Our target is the DUF222 domain-containing protein from Actinomycetes, and the binder is a 90-residue minibinder.

Target sequence: MNTNDIGHAYEGLLRVAADLTSASLDQQERADTDWTLCHVALSDRLLADAAREVLAGRPPLVDNLPAMEPSAISSLIRSTTHEERVDLVRRNGAEFVDLLARTPEKDEDTPVRLRVFGRDGQHVTDGEMTWGELVRLRAESHLPGHAARLAGFLAAAQNREQRG

Starting binder: MLDELFKGLEKVLTKFDPEKLFAFSYFAHQFKKGKGSDLENMERFLELLIKFYEKNKDKMTEEERKLLIELIKEVAEMVKEEKKKEKKKK

Everything I describe, structures and outcomes alike, was computed by a structure prediction model rather than measured, and real binding may look different.

The first mutant carried four swaps. Glu10 to Met and Phe16 to Leu sat on the binder's helix 1, where Glu10 lightly met the target's Glu140 and Ser141 and Phe16 grazed its Arg149. Leu21 to Phe and Ala23 to Gly sat on helix 2, where Leu21 lay against Gly145 and His146 and Ala23 brushed Val116 and Val124. Computationally, this binder bound unfavorably compared with the incumbent, which stayed the starting design. The model gave no placement it could trust, so there were no new contacts to read. One possibility is that Phe21 was too bulky for leucine's spot, but four swaps came together.

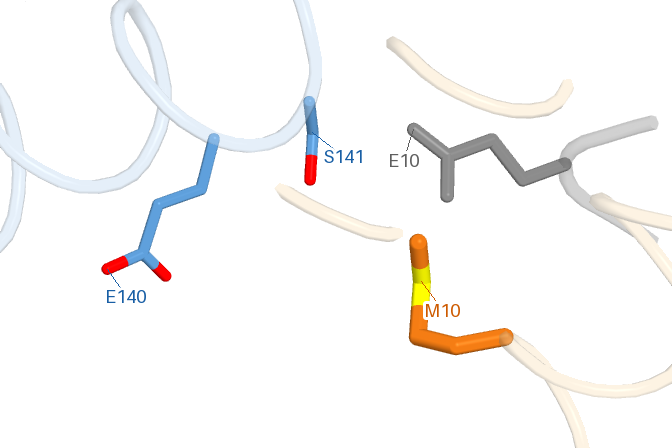
Close-up of Glu10 to Met laid onto the earlier design's pose, with the old side chain gray, the new one orange, and the target's Glu140 and Ser141 blue. Only one of the repeated predictions is pictured each time, with dashes for its possible hydrogen bonds; the discussion ignores those that don't recur across predictions.

Next came Glu10 to Tyr, Ala23 to Phe, Asn41 to His and Arg44 to Trp. The last two sat on helix 3, where Asn41 hydrogen-bonded to the target's Thr125, and Arg44's side chain packed against Val124 and bonded to its backbone. Set against the incumbent, this mutant's predicted binding was inferior, and nothing was carried forward. Again the pose was too uncertain to interpret. Phenylalanine is far larger than alanine, so crowding near Val116 and Val124 may have contributed.

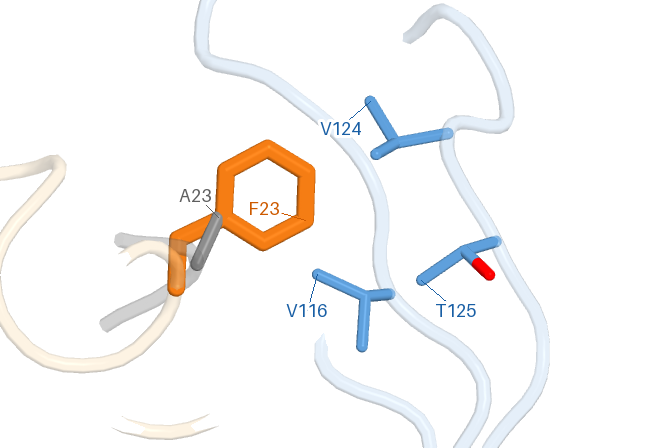
Close-up of Ala23 to Phe, with the target's Val116, Val124 and Thr125.

The next mutant paired Pro18 to Ser with Arg44 to His. Pro18, on helix 2, rested on the target's Arg149; Arg44 held Val124 as before. Computed standing against the incumbent: it matched it, so the incumbent stayed. Ser18 only lightly met His146 and Arg149. His44 still packed on Val124 and bonded to its backbone, probably because histidine is also polar enough to hydrogen-bond. Asn41, though unchanged, lost its bond to Thr125.

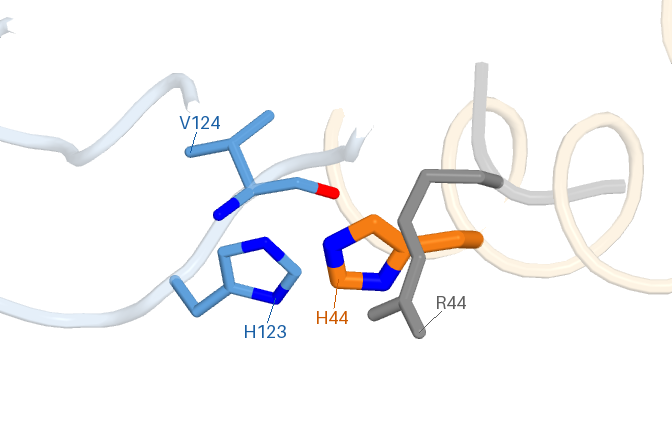
Close-up of Arg44 to His, with the target's His123 and Val124.

Then Phe16 to Tyr went in with Tyr26 to Phe. Phe16 grazed Arg149, while Tyr26, on helix 2, packed against Leu114, Thr125, Gly127 and Met129, all on the target's strands. With both swaps introduced into the incumbent, predicted binding held steady, and neither was kept. Both positions kept the same target neighbors. That makes sense: tyrosine and phenylalanine share an aromatic ring and differ by one hydroxyl.

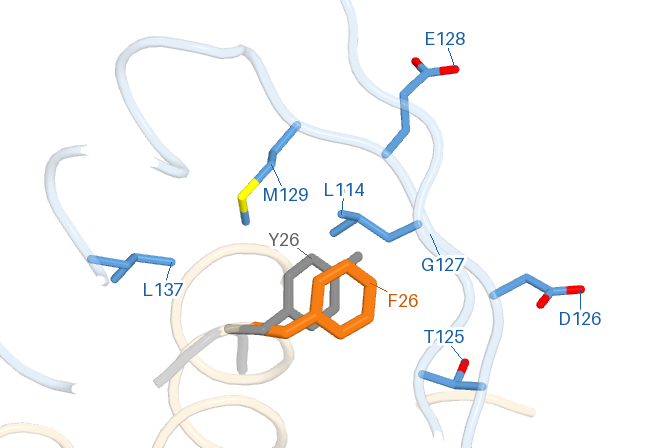
Close-up of Tyr26 to Phe, with the target's Leu114, Thr125, Gly127 and Met129 among the residues drawn.

Glu19 to Tyr and Phe22 to Arg came next, both on helix 2. Glu19 packed on Trp35, Met68 and Arg119 and formed a salt bridge with Arg119. Phe22 sat among Leu114, Val116, Leu134 and His142. With these swaps in place, predicted binding was weaker than for the incumbent, which stayed. No reliable pose emerged. Arginine would have put a positive charge where a greasy ring had met Leu114, Val116 and Leu134, a likely part of the trouble.

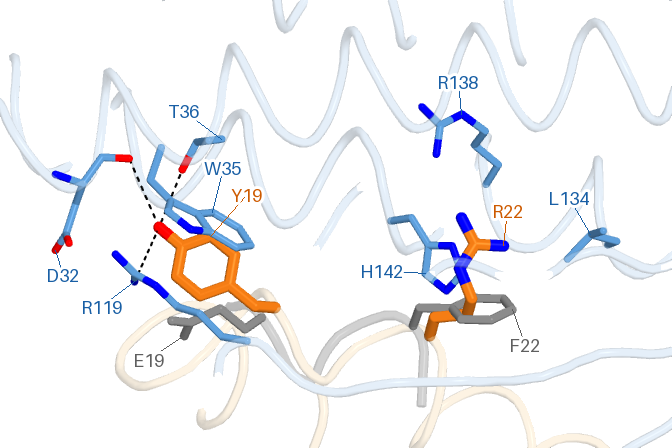
Close-up of Glu19 to Tyr and Phe22 to Arg, with the target's Trp35, Arg119, Leu134 and His142 among the residues drawn.

Glu19 to Tyr returned, this time with Pro18 to Ala. The old residues did the same jobs: Pro18 against Arg149, Glu19 against Trp35, Met68 and Arg119. The pair appeared to impair predicted binding severely, and the incumbent stood. The model could not settle on an interface. Tyrosine's bulk may have been awkward at position 19, but this mutant could not separate the two swaps.

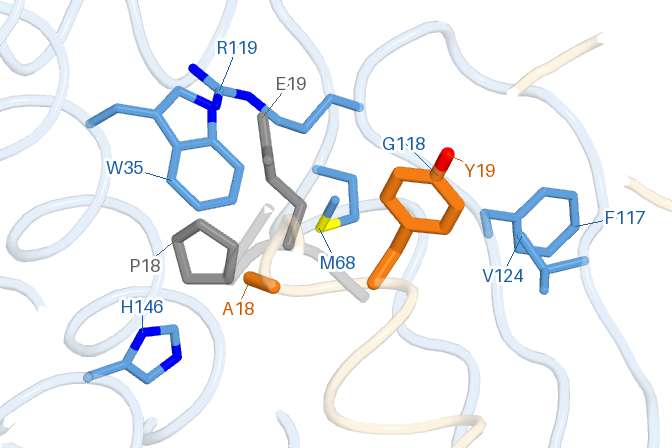
Close-up of Glu19 to Tyr and Pro18 to Ala, with the target's Trp35, Met68, Arg119 and His146 among the residues drawn.

The following mutant combined Phe16 to Leu, Ser25 to Thr, Arg44 to Tyr and Leu48 to Ile. Ser25, on helix 2, packed on the target's Leu137; Leu48, on helix 3, lightly met Val124; Phe16 and Arg44 had their earlier contacts. Computationally, the binder carrying this set bound unfavorably compared with the incumbent, so none was kept. With no dependable pose, the contacts could not say which swap did the harm.

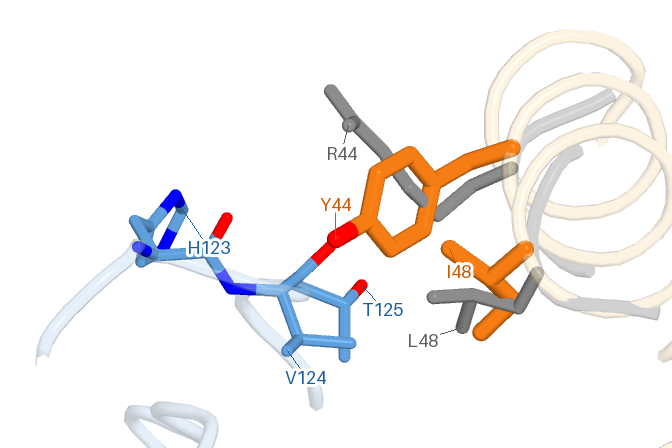
Close-up of Arg44 to Tyr and Leu48 to Ile laid onto the earlier design's pose, with the target's His123, Val124 and Thr125.

Now Thr14 to Ile, Phe16 to Tyr, Glu19 to Ser and Arg44 to Asp. Thr14, on helix 1, packed on Ala148 and Arg149, and its backbone bonded to Arg149. The other three had their familiar contacts. Set against the incumbent, this mutant was found far superior in predicted binding, and all four swaps were carried forward. Ile14 kept its neighbors and added Gly145. Tyr16 still only grazed Arg149. Ser19 kept its three neighbors without the salt bridge. Asp44 packed on and hydrogen-bonded to Thr125 instead of Val124, while Asn41 lost its own bond there. Isoleucine's greasier side chain may have helped beside Ala148, but the gain belonged to the set.

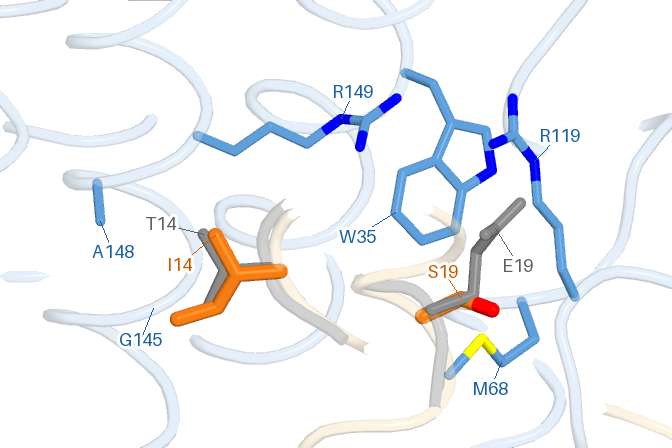
Close-up of Glu19 to Ser and Thr14 to Ile, with the target's Trp35, Met68, Arg119, Gly145, Ala148 and Arg149.

On that new incumbent came Ser19 to Leu, Phe22 to Ile, Asp44 to Leu and Lys55 to Glu. Phe22 now packed on Leu114, Val116 and Leu134, and Lys55, on helix 3, made a salt bridge with the target's Asp120. Ser19 and Asp44 had the contacts just described. Predicted standing against the incumbent: it fell far short, and the incumbent stayed. No trustworthy pose was available. Glu55 would have faced Asp120 with like charge, one plausible source of trouble among four.

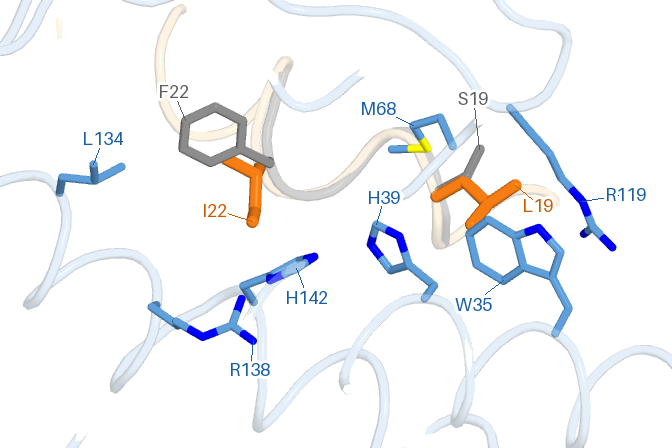
Close-up of Ser19 to Leu and Phe22 to Ile laid onto the earlier design's pose, with the target's Trp35, Met68, Arg119 and Leu134 among the residues drawn.

Another foursome followed: Lys15 to Ser, Ser19 to Ala, Phe22 to Trp and Tyr26 to Asp. Lys15, on helix 1, bonded through its backbone to Arg149; Ser19, Phe22 and Tyr26 held their established places. When these entered the incumbent, predicted binding declined sharply, and all were dropped. The interface could not be placed confidently. Aspartate offers a small charged group instead of tyrosine's ring beside Leu114 and Met129, which probably did not help.

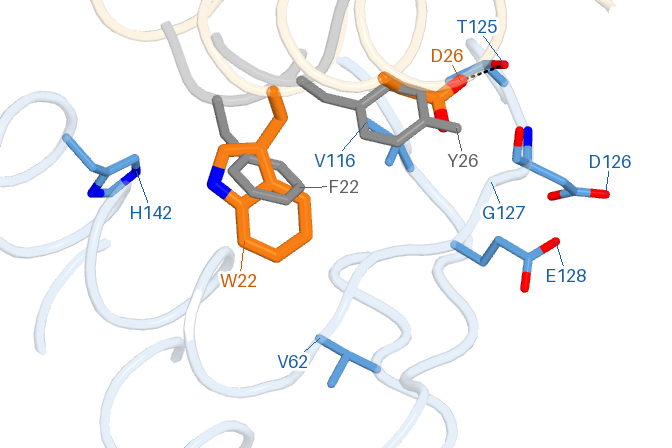
Close-up of Phe22 to Trp and Tyr26 to Asp, with the target's Val116, Thr125, Gly127 and His142 among the residues drawn.

Then came Leu21 to Arg, Tyr26 to Lys, Lys33 to Leu and Lys55 to Tyr. Leu21 now packed on Gly145; Lys33, on helix 2, packed on and formed a salt bridge with the target's Glu133; Lys55 paired with Asp120. With these in place, predicted binding was far weaker than for the incumbent, which remained. The pose was again unreliable. Two swaps removed positive charges facing acidic residues, a reasonable suspect but not an isolated one.

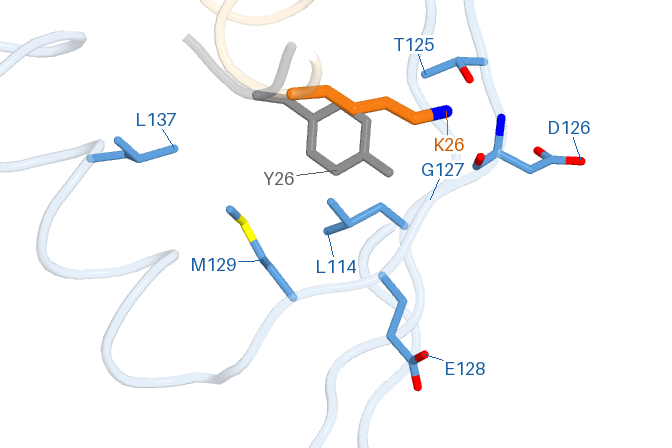
Close-up of Tyr26 to Lys laid onto the earlier design's pose, with the target's Leu114, Thr125, Gly127 and Met129 among the residues drawn.

A smaller set paired Lys33 to His with Asp44 to Val. Lys33 held Glu133, and Asp44 held Thr125. The two swaps appeared to impair predicted binding badly, so neither was kept. This time there were contacts to read: His33 made no lasting one, and Val44 packed on Val124 instead. Valine's side chain cannot hydrogen-bond as aspartate's did, so lost polar contacts are a likely explanation.

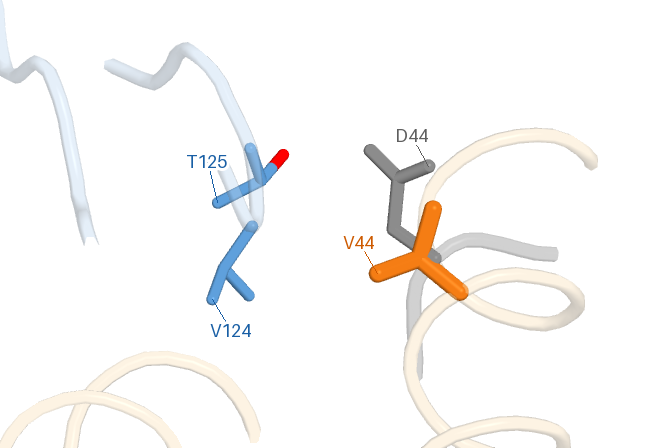
Close-up of Asp44 to Val, with the target's Val124 and Thr125.

Next, Glu10 to Lys and Pro18 to Ala. In the incumbent, Glu10 hydrogen-bonded to Ser141, and Pro18 packed on His146 and Arg149. Computationally, the binder carrying both bound favorably compared with the incumbent, and both swaps were carried forward. Yet the contacts thinned: Lys10 lightly met Glu140 and Ser141, and Ala18 kept only Arg149. Lysine's positive charge may suit Glu140 better than glutamate's negative one, though the pair was not separated.

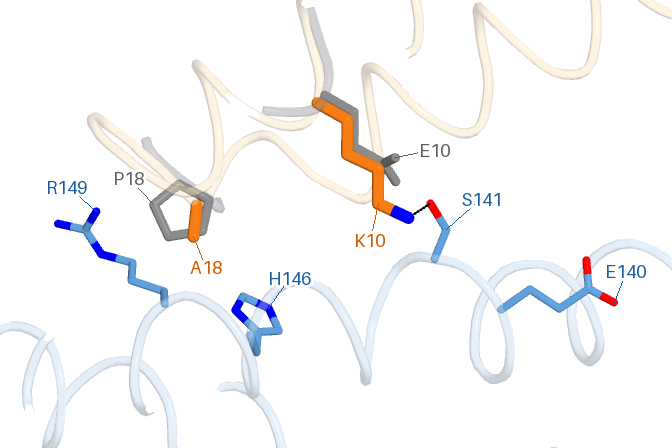
Close-up of Pro18 to Ala and Glu10 to Lys, with the target's Glu140, Ser141, His146 and Arg149.

Phe27 to Met and His29 to Tyr followed, both on helix 2. Phe27 packed on Val124 and Thr125; His29 packed on Met129 and Glu133 and hydrogen-bonded to Glu133. Set against the incumbent, predicted binding was inferior, and the incumbent stayed. Tyr29 kept all its predecessor's contacts, while Met27 kept Thr125 but lost Val124. Losing the aromatic ring at 27 may have cost something.

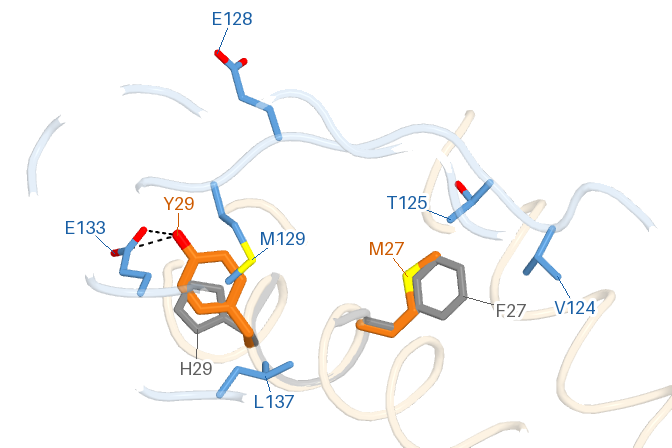
Close-up of His29 to Tyr and Phe27 to Met, with the target's Val124, Thr125, Met129 and Glu133 among the residues drawn.

Glu43 to Lys, on helix 3, was paired with Glu82 to Gln, on helix 4. Neither old residue steadily touched the target. Computed standing against the incumbent: it matched it, and neither swap was adopted. The new residues touched nothing either, which fits the flat result. Elsewhere, the unchanged Lys10 packed on Ser141 and its side chain bonded to Glu140's backbone, without a predicted overall gain.

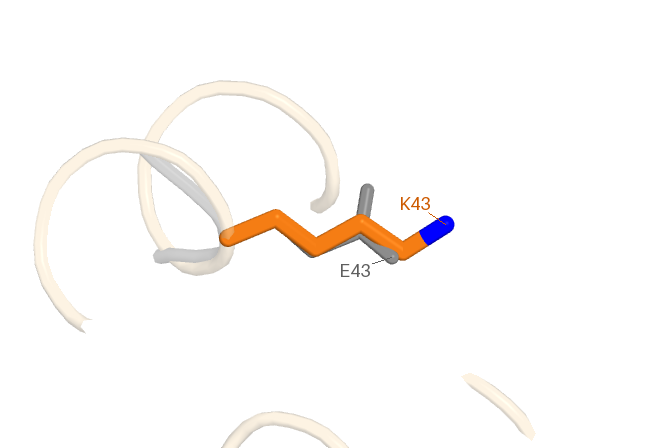
Close-up of Glu43 to Lys, with no target residue close enough to be drawn.

His29 to Tyr came back, now with Lys87 to Glu on helix 4. His29 had its Met129 and Glu133 contacts; Lys87 had no steady ones. With the pair introduced into the incumbent, predicted binding held steady, and the incumbent stayed. Tyr29 again kept its predecessor's contacts, its hydroxyl being able to hydrogen-bond, though Tyr26 lost Met129. This shifts suspicion for the earlier loss toward Met27.

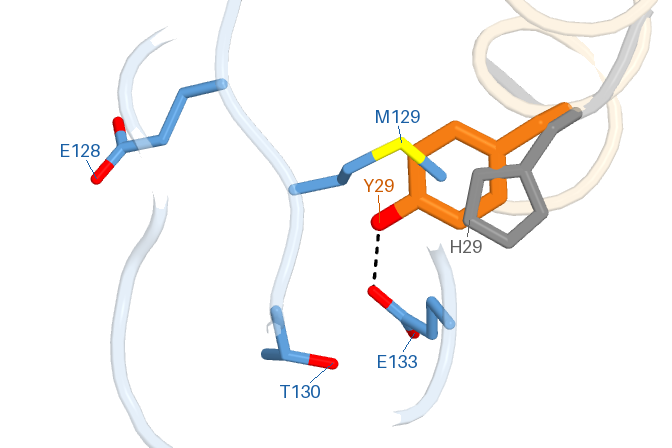
Close-up of His29 to Tyr, with the target's Glu128, Met129, Thr130 and Glu133.

Then Lys15 to Arg, Leu21 to Tyr, Phe22 to Ser and Lys35 to Gly. Lys15 bonded through its backbone to Arg149, Leu21 packed on Gly145 and His146, Phe22 packed on Val116, Leu134 and Leu137, and Lys35, in a loop, lightly met Glu128. With these in place, predicted binding was far weaker than for the incumbent, which stayed. No pose deserved confidence. Serine is too small and polar to replace phenylalanine's greasy surface, a probable contributor.

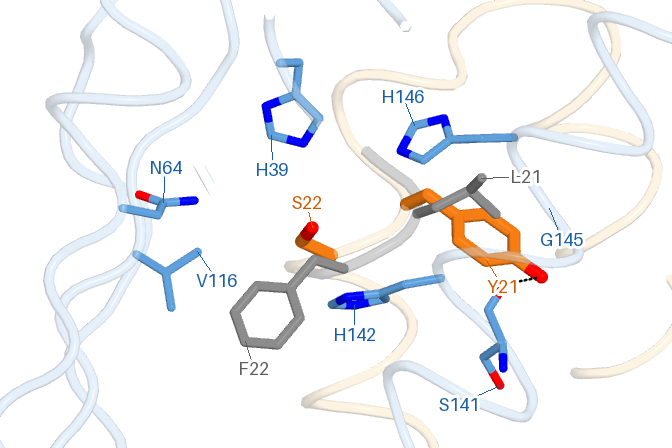
Close-up of Phe22 to Ser and Leu21 to Tyr, with the target's Val116, His142, Gly145 and His146 among the residues drawn.

That was the last mutant. The overall best was the one adding Glu10 to Lys and Pro18 to Ala to Thr14 to Ile, Phe16 to Tyr, Glu19 to Ser and Arg44 to Asp. It was predicted to bind far better than the starting design.

Final binder: MLDELFKGLKKVLIKYDASKLFAFSYFAHQFKKGKGSDLENMEDFLELLIKFYEKNKDKMTEEERKLLIELIKEVAEMVKEEKKKEKKKK

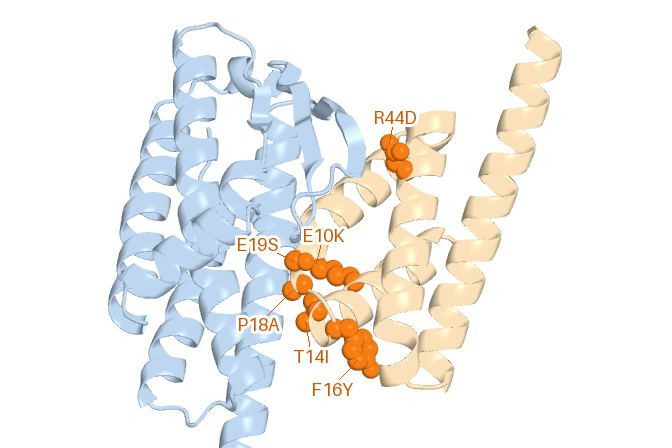
The whole final complex, with the target pale blue, the binder pale orange, and the side chains that differ from the start shown as orange spheres.

So what do the predictions favor against this target? Mostly, a greasy and aromatic face on helix 2. Phe22 met Val116, Leu134 and Leu137, and every replacement tried there, whether charged, small, branched or a larger ring, sat in a losing set. Position 26 wants an aromatic ring: phenylalanine held even in the starting design, while aspartate and lysine came with large losses. In the final model Tyr26 also bonded to Glu128's backbone. Leu21 and Phe27 are best left alone, and position 29 accepted histidine or tyrosine beside Glu133.

Around that core, the predictions favor matched polarity. Keep Lys33 opposite Glu133, and avoid a negative charge at 55, near Asp120. At 44, aspartate reaching Thr125 belonged to the winning set, histidine was tolerated, and the greasy or large aromatic replacements all traveled with losses. On helix 1, isoleucine at 14 and lysine at 10 came with gains, though never alone. Small serine at 19 did too, whereas tyrosine, leucine and alanine there appeared only in losing sets. The grouped swaps leave many of these lessons provisional.